Designing a nanobody against ribosomal RNA small subunit methyltransferase G

The target, ribosomal RNA small subunit methyltransferase G from Hyphomicrobiales: MLVSRETEKRLELFEQLFKSWNARINLAAPSTLEDFRRRHIDDSLQVLDLGDLGAEWVDLGSGGGLPGLPIGICLANEDGHIHLVESNRKKTSFLLNCVTQCRAAATVHPVRIEDASERIERADFVTARALAPLDLLIAMAEPWMSRGAIGLFHKGRRYEEEIASARTRFEFDLTVHQSVIDAESVILRIQNPVRL

The starting nanobody, numbered sequentially along its chain: QLQLVESGGGLVQAGGSLRLSCTASGRTVAMGWFRQGPGKEREFVASIGWTGLNTNYADSVKGRFTISRDNAKNTLYLQMNSLKSEDTAVYYCAAALRYKGGYYTGEDLFDYWGKGTRVTVSS

Predicted structure:
Amino acid sequence: MLVSRETEKRLELFEQLFKSWNARINLAAPSTLEDFRRRHIDDSLQVLDLGDLGAEWVDLGSGGGLPGLPIGICLANEDGHIHLVESNRKKTSFLLNCVTQCRAAATVHPVRIEDASERIERADFVTARALAPLDLLIAMAEPWMSRGAIGLFHKGRRYEEEIASARTRFEFDLTVHQSVIDAESVILRIQNPVRL
Amino acid sequence: QLQLVESGGGLVQAGGSLRLSCTASGRTVAMGWFRQGPGKEREFVASIGWTGLNTNYADSVKGRFTISRDNAKNTLYLQMNSLKSEDTAVYYCAAALRYKGGYYTGEDLFDYWGKGTRVTVSS
């Protein structure tokens, strides 16, 4: 991955913070921490090549900051910004600490996703990883996607079933991008959803 | 108004190597190399995303050419090894400021183009 030395150090700091806090608040399974850079950092950052570095982003259900924090750290020198939506108090405390210490171009919104559109009027991109089935993700992202935002959603090996299910409730433009990290995973790029 | 300036072209013997560079006047999301041989249409060679995680190569150059970039210098590179007479062409640098769909292999995905640098491979 081709980031500056400063950005690389901030991503390393994010990893250190994640591992430290994970001991107390269970952000991820301990088994995934050994290969953190590939499994979490690079997996998060691959979506940047599907978006715009100078854009406004929203990460729904940010959790332990994946994909939102690695994105926000990279946007800091690129005129972009990401909103991190998370309602769990322990997780939002973690996210706030990371934004400050890593100097991420990010704002933490400690609210339920349903209430986030009152705070975040516009976005160009909406991200989510491990949050919900695709049809529910589209519904949650509707406040931004109905105004032209593009959804960039990480999905696992059952993504075709999720697409088929979502198509019973929505029409949308779709491009499927195979993950460069995991051959069984994809990033779904979705635009212009219309409820049937 | 993004500007792209290629350099590093020249005459090289078959089997040899050459490294092309392209300096952009600003930031890009995607960059790529295209080439146009004598009497041929311009064709895709290689492309790379901002992260370096996404790379694509034309089948005719896979294993011989390596695309890379240095975002601190806004510079794109093409390392060309095991050159063949068929690689003789004008090589064009291309860039996009945002993702437009697809895998960065079509000319329509790139908005900005350099003037090209000539590569001649002699037998």
């Amino acid at each position: 991955m081709l980031v500056s030395r400063e950005t690389e150090k901030r991503l390393e700091l994010f990893e250190q913070l994640f591992k430290s806090w994970n001991a107390r608040i269970n952000l991820a399974a301990p088994s995934t921490l050994e290969d953190f850079r590939r499994r979490h950092i690079d997996d998060s950052l691959q979506v940047l090549d599907l978006g715009d570095l100078g854009a406004e982003w929203v990460d729904l259900g940010s959790g332990g900051g994946l994909p939102g924090l690695p994105i926000g750290i990279c946007l800091a020198n690129e005129d972009g910004h990401i909103h991190l939506v998370e309602s769990n108090r322990k997780k939002t405390s973690f996210l706030l600490n990371c934004v400050t210490q890593c100097r991420a171009a990010a704002t933490v919104h400690p609210v339920r996703i349903e209430d986030a559109s009152e705070r975040i009027e516009r976005a160009d991109f909406v991200t989510a990883r491990a949050l919900a089935p695709l049809d529910l993700l589209i519904a949650m992202a509707e406040p931004w996607m109905s105004r032209g935002a593009i959804g960039l959603f990480h999905k696992g090996r059952r993504y075709e079933e999720e697409i088929a299910s979502a198509r019973t409730r929505f029409e949308f433009d779709l491009t499927v991008h195979q993950s460069v990290i995991d051959a069984e995973s994809v990033i779904l790029r979705i635009q212009n959803p219309v409820r049937l | 108004q993004l500007q792209l300036v290629e350099s590093g072209g020249g005459l090289v013997q078959a089997g040899g190597s050459l490294r092309l560079s392209c300096t952009a006047s600003g930031r890009t999301v995607a960059m790529g190399w295209f080439r146009q041989g004598p009497g041929k249409e311009r064709e895709f060679v290689a492309s790379i995303g901002w992260t370096g995680l996404n790379t694509n190569y034309a089948d005719s150059v896979k294993g011989r050419f390596t695309i890379s970039r240095d975002n601190a210098k806004n510079t794109l590179y093409l390392q060309m090894n095991s050159l063949k007479s068929e690689d003789t062409a004008v090589y064009y640098c291309a860039a996009a400021l945002r993702y437009k769909g697809g895998y960065y292999t079509g000319e329509d995905l790139f908005d900005y183009w350099g003037k090209g640098t000539r590569v001649t491979v002699s037998s």

All structures here are computed, and their implications for binding are predictions that no experiment has checked.

1. Q: What does G52A, in the binder's CDR2 loop, do to target engagement? A: Engagement is predicted to weaken. G52 only grazes target L2 and D49, and with alanine there the binder has no reliable modeled position. The turn may need glycine's small size or backbone freedom. The starting sequence remains the working design.

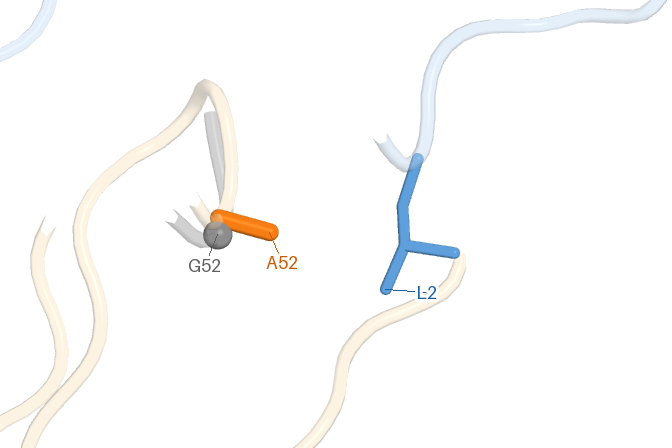
G52A near target L2, with the old side chain in gray, the new one in orange and the target in blue. Each close-up shows one of several predicted models, with close polar atoms joined by dashes; the text goes by what most predictions agree on, which may be fewer bonds.

2. Q: Should G52K be avoided? A: Yes, predicted binding drops. Lysine could in principle pair with the nearby target D49, but no convincing complex emerges. With both a small and a long side chain faring worse, the likely preference is for glycine itself, which stays.

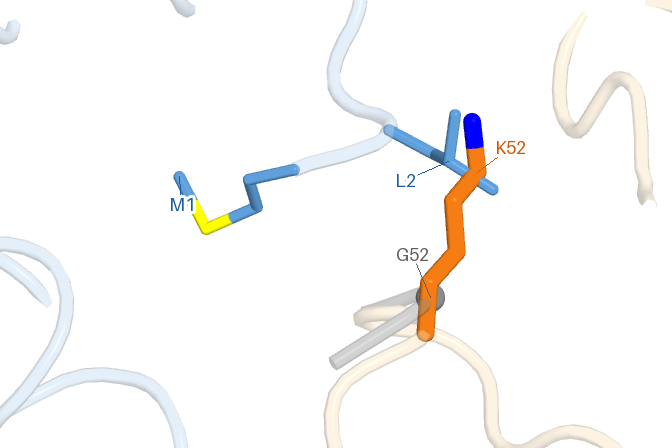
G52K near target M1 and L2, with the variant laid onto the earlier design's pose.

3. Q: Does G102R, in CDR3, affect how the binder binds the target? A: It seems to: modeled binding improves. Glycine hardly reaches target H177, whereas arginine rests against H177 and Q178 and hydrogen-bonds to the Q178 backbone. A long side chain with a polar tip appears to suit this stretch of accessible backbone. G102R joins the working design.

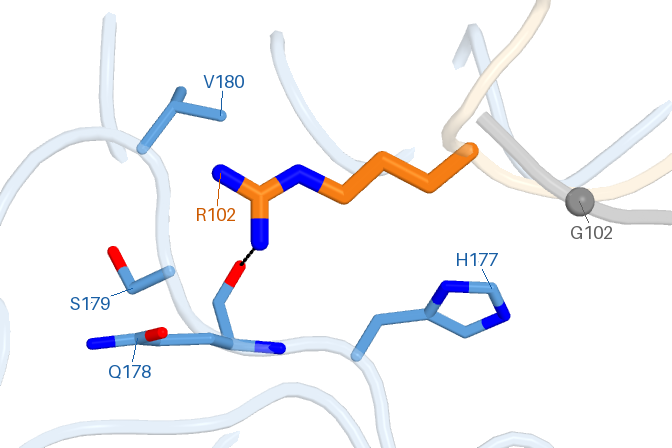
G102R beside target H177, Q178, S179 and V180, with the old binder laid onto the new pose.

4. Q: Predict the consequence of Y99G, also in CDR3. A: Probably little change in modeled engagement. Tyrosine lies against target L50, H177 and R189 and hydrogen-bonds to H177. Glycine instead makes backbone hydrogen bonds to target G51 and R189. Elsewhere, binder V29 meets target D49, binder T51 gains a backbone bond with target L2, and binder L53 trades target L45 for M1. These gains may offset the missing ring. The working design keeps Y99.

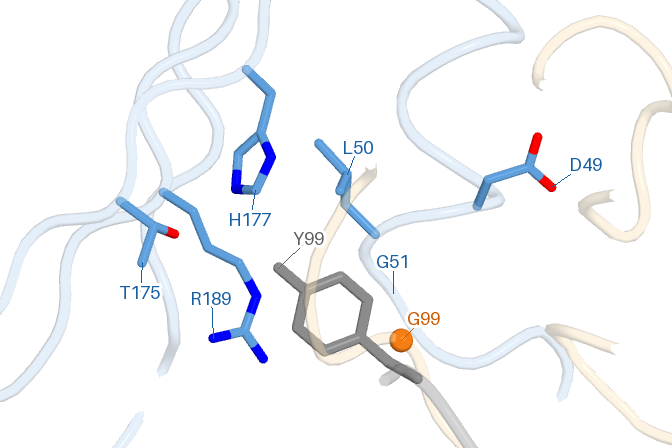
Y99G among target L50, G51, H177 and R189.

5. Q: Is Y99N an edit to avoid? A: Yes, binding is expected to fall. Asparagine touches target L50 and G51 and forms hydrogen bonds with D49, G51 and D52, but gives up H177 and R189. Binder R27 also loses contact with target L53. The new polar bonds apparently fail to cover these losses, so tyrosine stays.

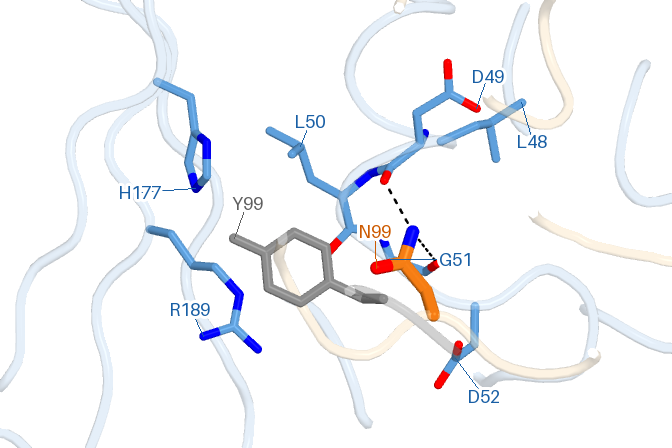
Y99N with target D49, L50, G51, D52, H177 and R189.

6. Q: Does W50I, in CDR2, make a difference to binding? A: It appears to: predicted binding weakens. Tryptophan spreads across target V3, L48, L53, C74 and E78, a largely hydrophobic patch. Isoleucine retains only the contact with target L53 and the backbone hydrogen bond to D49. It is nonpolar, but probably too small to cover the same surface. W50 is kept.

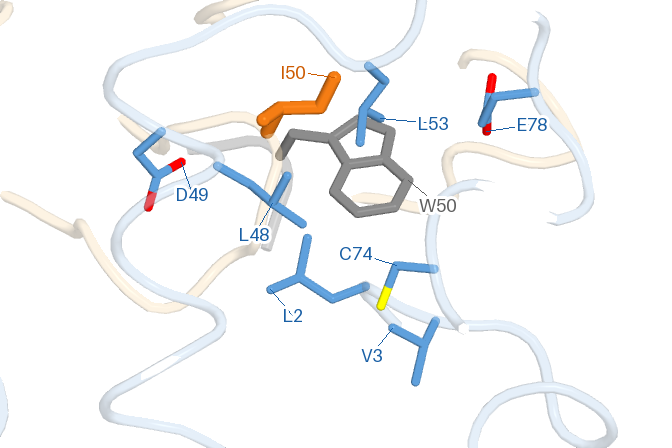
W50I against target V3, L48, D49, L53, C74 and E78.

7. Q: How does target engagement respond to N54P, further along CDR2? A: It is predicted to be far weaker, and the edit is dropped. N54 only brushes target D49, so lost contacts hardly explain why the proline design cannot be placed with confidence. Proline restricts the backbone and removes an amide hydrogen, which may distort the loop carrying binder W50 and L53.

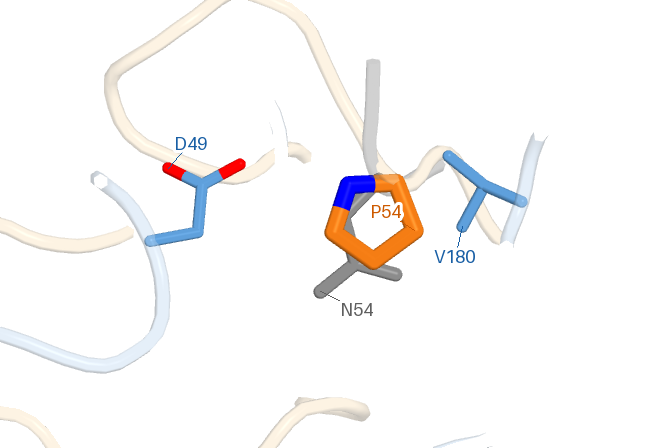
N54P near target D49 and V180, with the variant laid onto the earlier design's pose.

8. Q: Should a designer steer clear of G101N in CDR3? A: Yes, computed binding declines. Glycine makes glancing contact with target H177, and asparagine finds no lasting partner. Meanwhile, binder R27 shifts its packing from target L53 to E78. These small changes do not clearly explain the result. G101 stays.

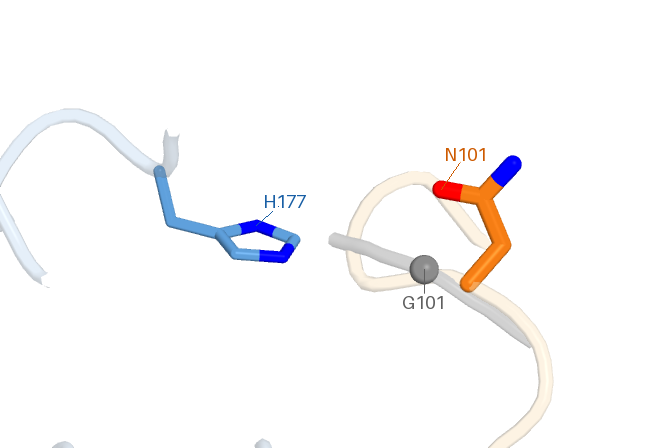
G101N next to target H177.

9. Q: Tell me whether W50L affects binding. A: It seems to: modeled binding weakens sharply. Tryptophan's broad contact with the patch around target V3, L48 and C74 gives way to a complex too uncertain to interpret. Taken with isoleucine, this suggests that hydrophobicity alone cannot replace the large, flat ring. The working design is unchanged.

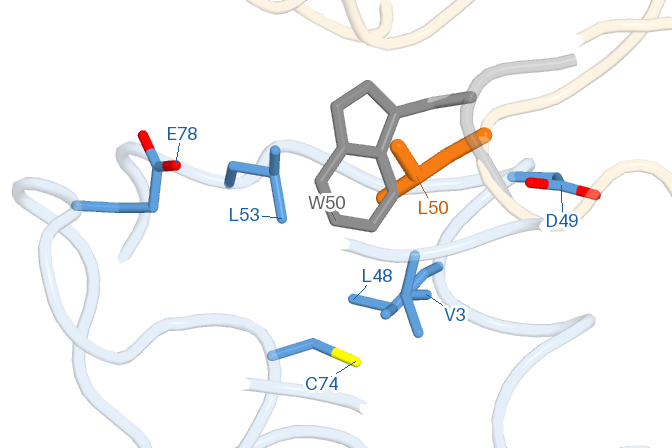
W50L with target V3, L48, D49, L53, C74 and E78.

10. Q: What follows for engagement from L53F, in the binder's CDR2? A: Weaker engagement is expected. Leucine sits against D42, L45 and Q46 on a target helix. Phenylalanine keeps D42 and Q46, loses L45 and reaches M1 and V180, while binder R27 adds packing against target E78. The ring touches new surface but may fit the helix less well, so leucine is retained.

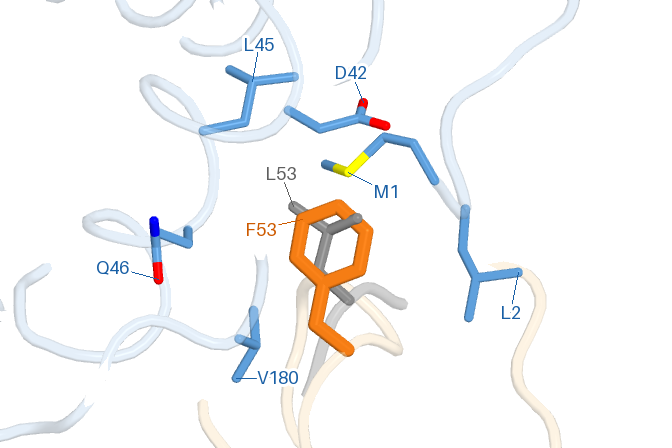
Binder L53F among target M1, D42, L45, Q46 and V180.

11. Q: Should L53I be avoided in the binder? A: Yes, predicted binding drops steeply. Leucine's seat on target D42, L45 and Q46 is replaced by no dependable binding arrangement. Isoleucine is the same size but branches closer to the backbone, so shape probably matters here. The working design keeps leucine.

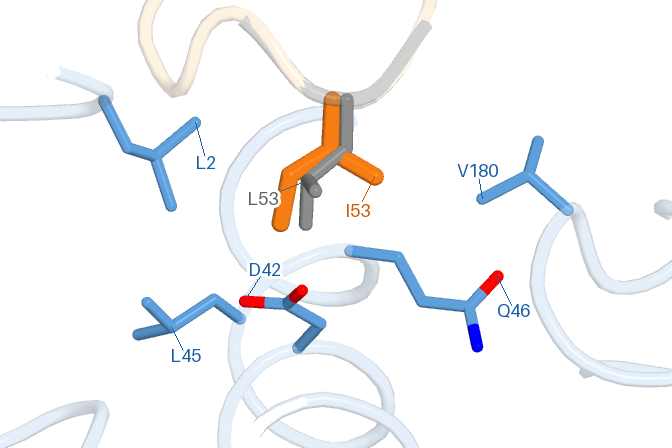
Binder L53I beside target D42, L45 and Q46.

12. Q: Does R102N alter how the binder holds the target? A: It doesn't appear to: predicted binding is about the same. Arginine's packing on target H177 and Q178 and its bond to the Q178 backbone give way to a hydrogen bond with H177. Binder N54 also gains one to target D49. One set of polar contacts seems to substitute for another, suggesting that positive charge is not essential. R102 is carried forward.

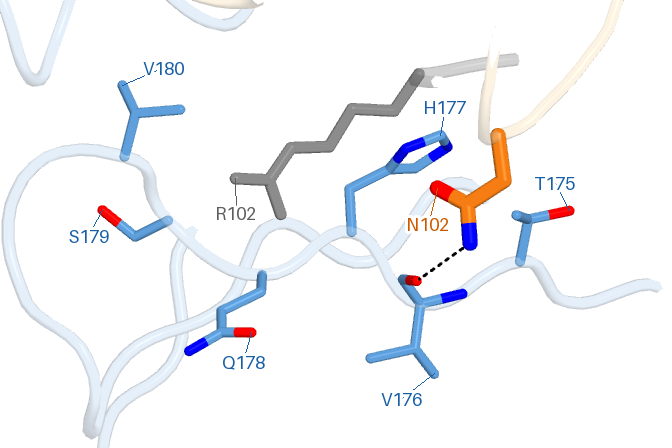
R102N along target V176, H177 and Q178.

13. Q: Predict the effect of R27N, in CDR1, on target engagement. A: Much weaker engagement is expected. Arginine leans on target L53, forms a salt bridge with E78 and hydrogen-bonds to that residue's backbone. The asparagine design yields no trustworthy complex, plausibly because a short, neutral side chain offers neither the reach nor the charge. R27 stays.

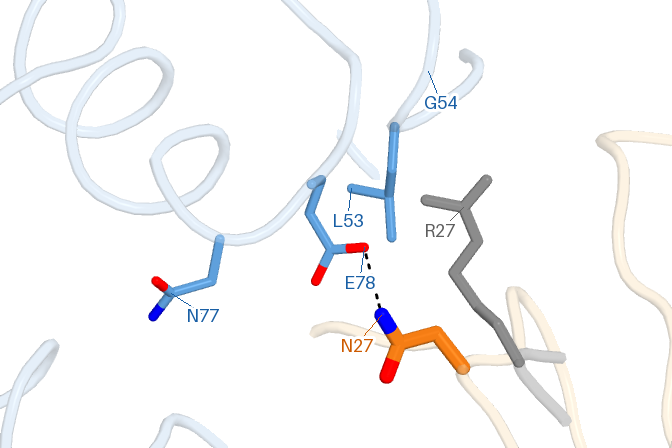
R27N near target L53, G54, N77 and E78.

14. Q: Is Y99A best avoided? A: Yes, modeled binding falls. Alanine touches target L50 and G51 but loses H177 and R189. Binder R27 gains packing on target E78 as W50 loses it, and binder T51 adds a backbone bond with target L2. Size alone is no explanation, since glycine is tolerated. Contact with target R189 may matter, as tyrosine and glycine make it while alanine and asparagine do not. Y99 remains.

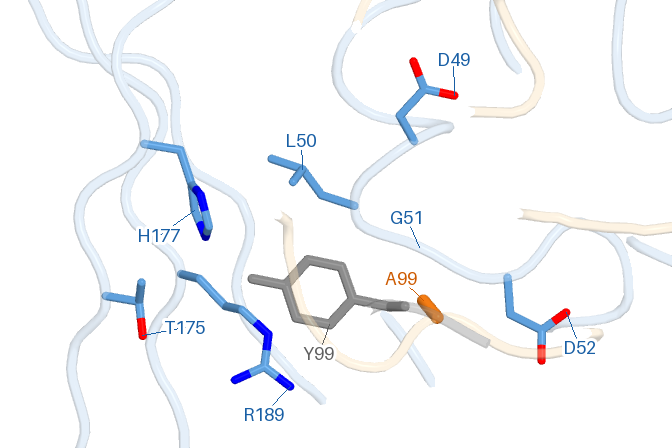
Y99A among target L50, G51, H177 and R189.

15. Q: Does V29H, in CDR1, affect binding? A: It seems to: predicted binding improves greatly. Valine has no consistent partner, whereas histidine lies against target D49 and hydrogen-bonds to the backbone of D49 and G51. Its ring can both donate and accept hydrogen bonds, and probably turns an idle position into an anchor. Binder R27 loses its contact with target L53, apparently an affordable cost. V29H joins G102R in the working design.

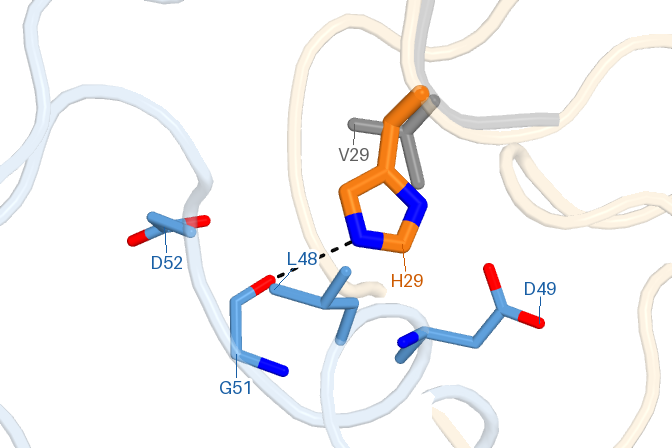
V29H beside target L48, D49, G51 and D52.

16. Q: What does T51A, in CDR2, mean for target engagement? A: Engagement is predicted to weaken. Threonine sits against target D49 and hydrogen-bonds to it through both backbone and side chain. Alanine keeps only the backbone bond. Although binder R102 gains a bond to the target's Q178 backbone, losing the hydroxyl and the packing seems to cost more. T51 is kept.

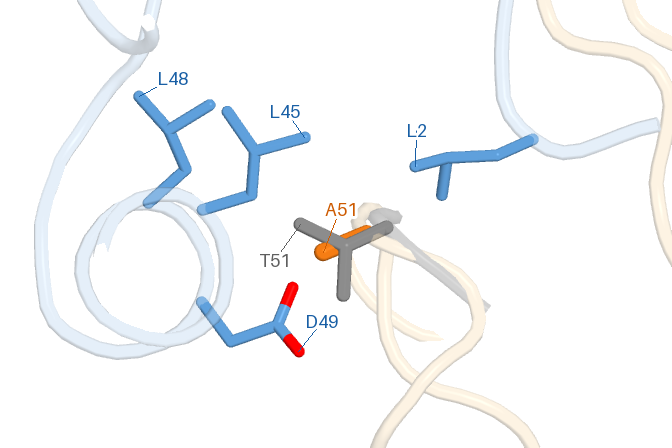
T51A with target L2, L45, L48 and D49.

17. Q: Should W50N be avoided? A: Yes, computed binding drops a long way. In the current working design, tryptophan covers target V3, L53 and E78. Asparagine loses all of that, leaving only the backbone hydrogen bond to target D49. A small polar amide looks poorly matched to this mostly nonpolar patch, and W50 stays.

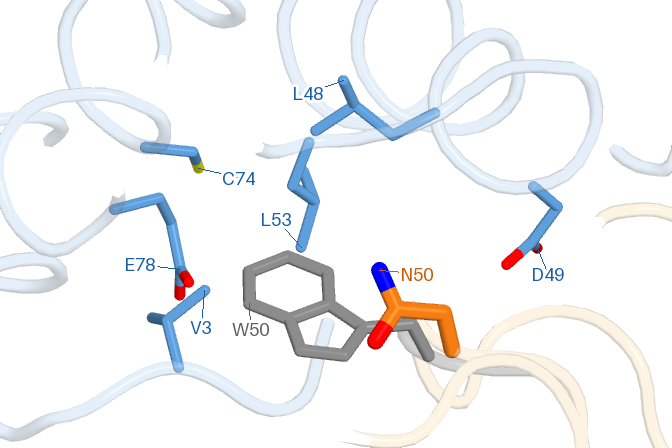
W50N facing target V3, D49, L53 and E78.

18. Q: Tell me whether R102W changes binding. A: It appears to: modeled binding weakens, so the edit is left out. Arginine now rests on target H177 and hydrogen-bonds to the V176 backbone. Tryptophan spreads over target D49, L50, H177 and V180 but makes no hydrogen bond. Since arginine and asparagine each make one and fare alike, polar contact may count for more here than bulk.

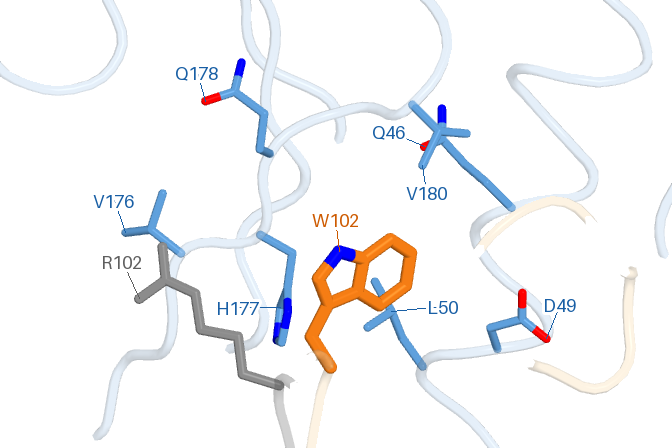
R102W among target D49, L50, V176, H177 and V180.

The best design overall carries V29H and G102R. It is predicted to bind far better than the start, with moderate confidence in the modeled interface.

Its sequence: QLQLVESGGGLVQAGGSLRLSCTASGRTHAMGWFRQGPGKEREFVASIGWTGLNTNYADSVKGRFTISRDNAKNTLYLQMNSLKSEDTAVYYCAAALRYKGRYYTGEDLFDYWGKGTRVTVSS

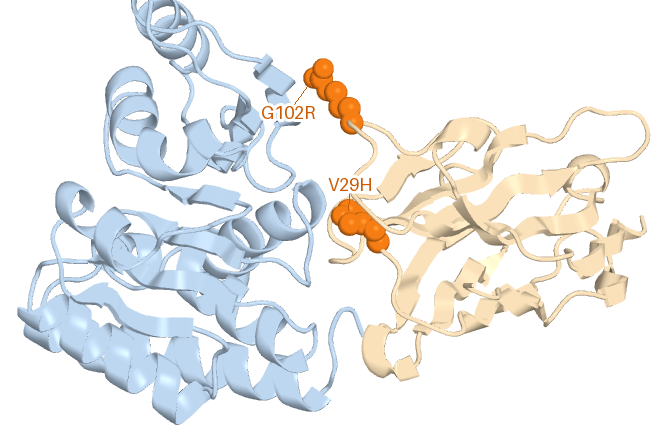
The final complex, with the target in pale blue, the binder in pale orange and the side chains from V29H and G102R as orange spheres.

What does this target want from a binder? The predictions favor a hydrogen-bond network centered on target D49, supplied by binder H29, the T51 hydroxyl and the backbone of W50 and T51. Around it, they favor a large aromatic ring at binder position 50 for the patch at target V3 and L53, leucine at binder position 53 for the helix bearing D42, L45 and Q46, and a long, positive R27 for the target's acidic E78 and D79. Framework residue N71 also bonds to the target's L2 backbone, though no edit tests it.

In CDR3, the predictions favor a hydrogen-bonding side chain at position 102, near target H177, with arginine and asparagine about equal. At position 99, tyrosine spans target L50, H177 and R189, and glycine is the only tested substitute that keeps pace.

They argue against smaller side chains at binder positions 27, 50 and 51, isoleucine or phenylalanine at 53, alanine or asparagine at 99, and tryptophan at 102. Loop residues with little target contact deserve care too: alanine or lysine at 52, asparagine at 101 and especially proline at 54 all weaken predicted binding.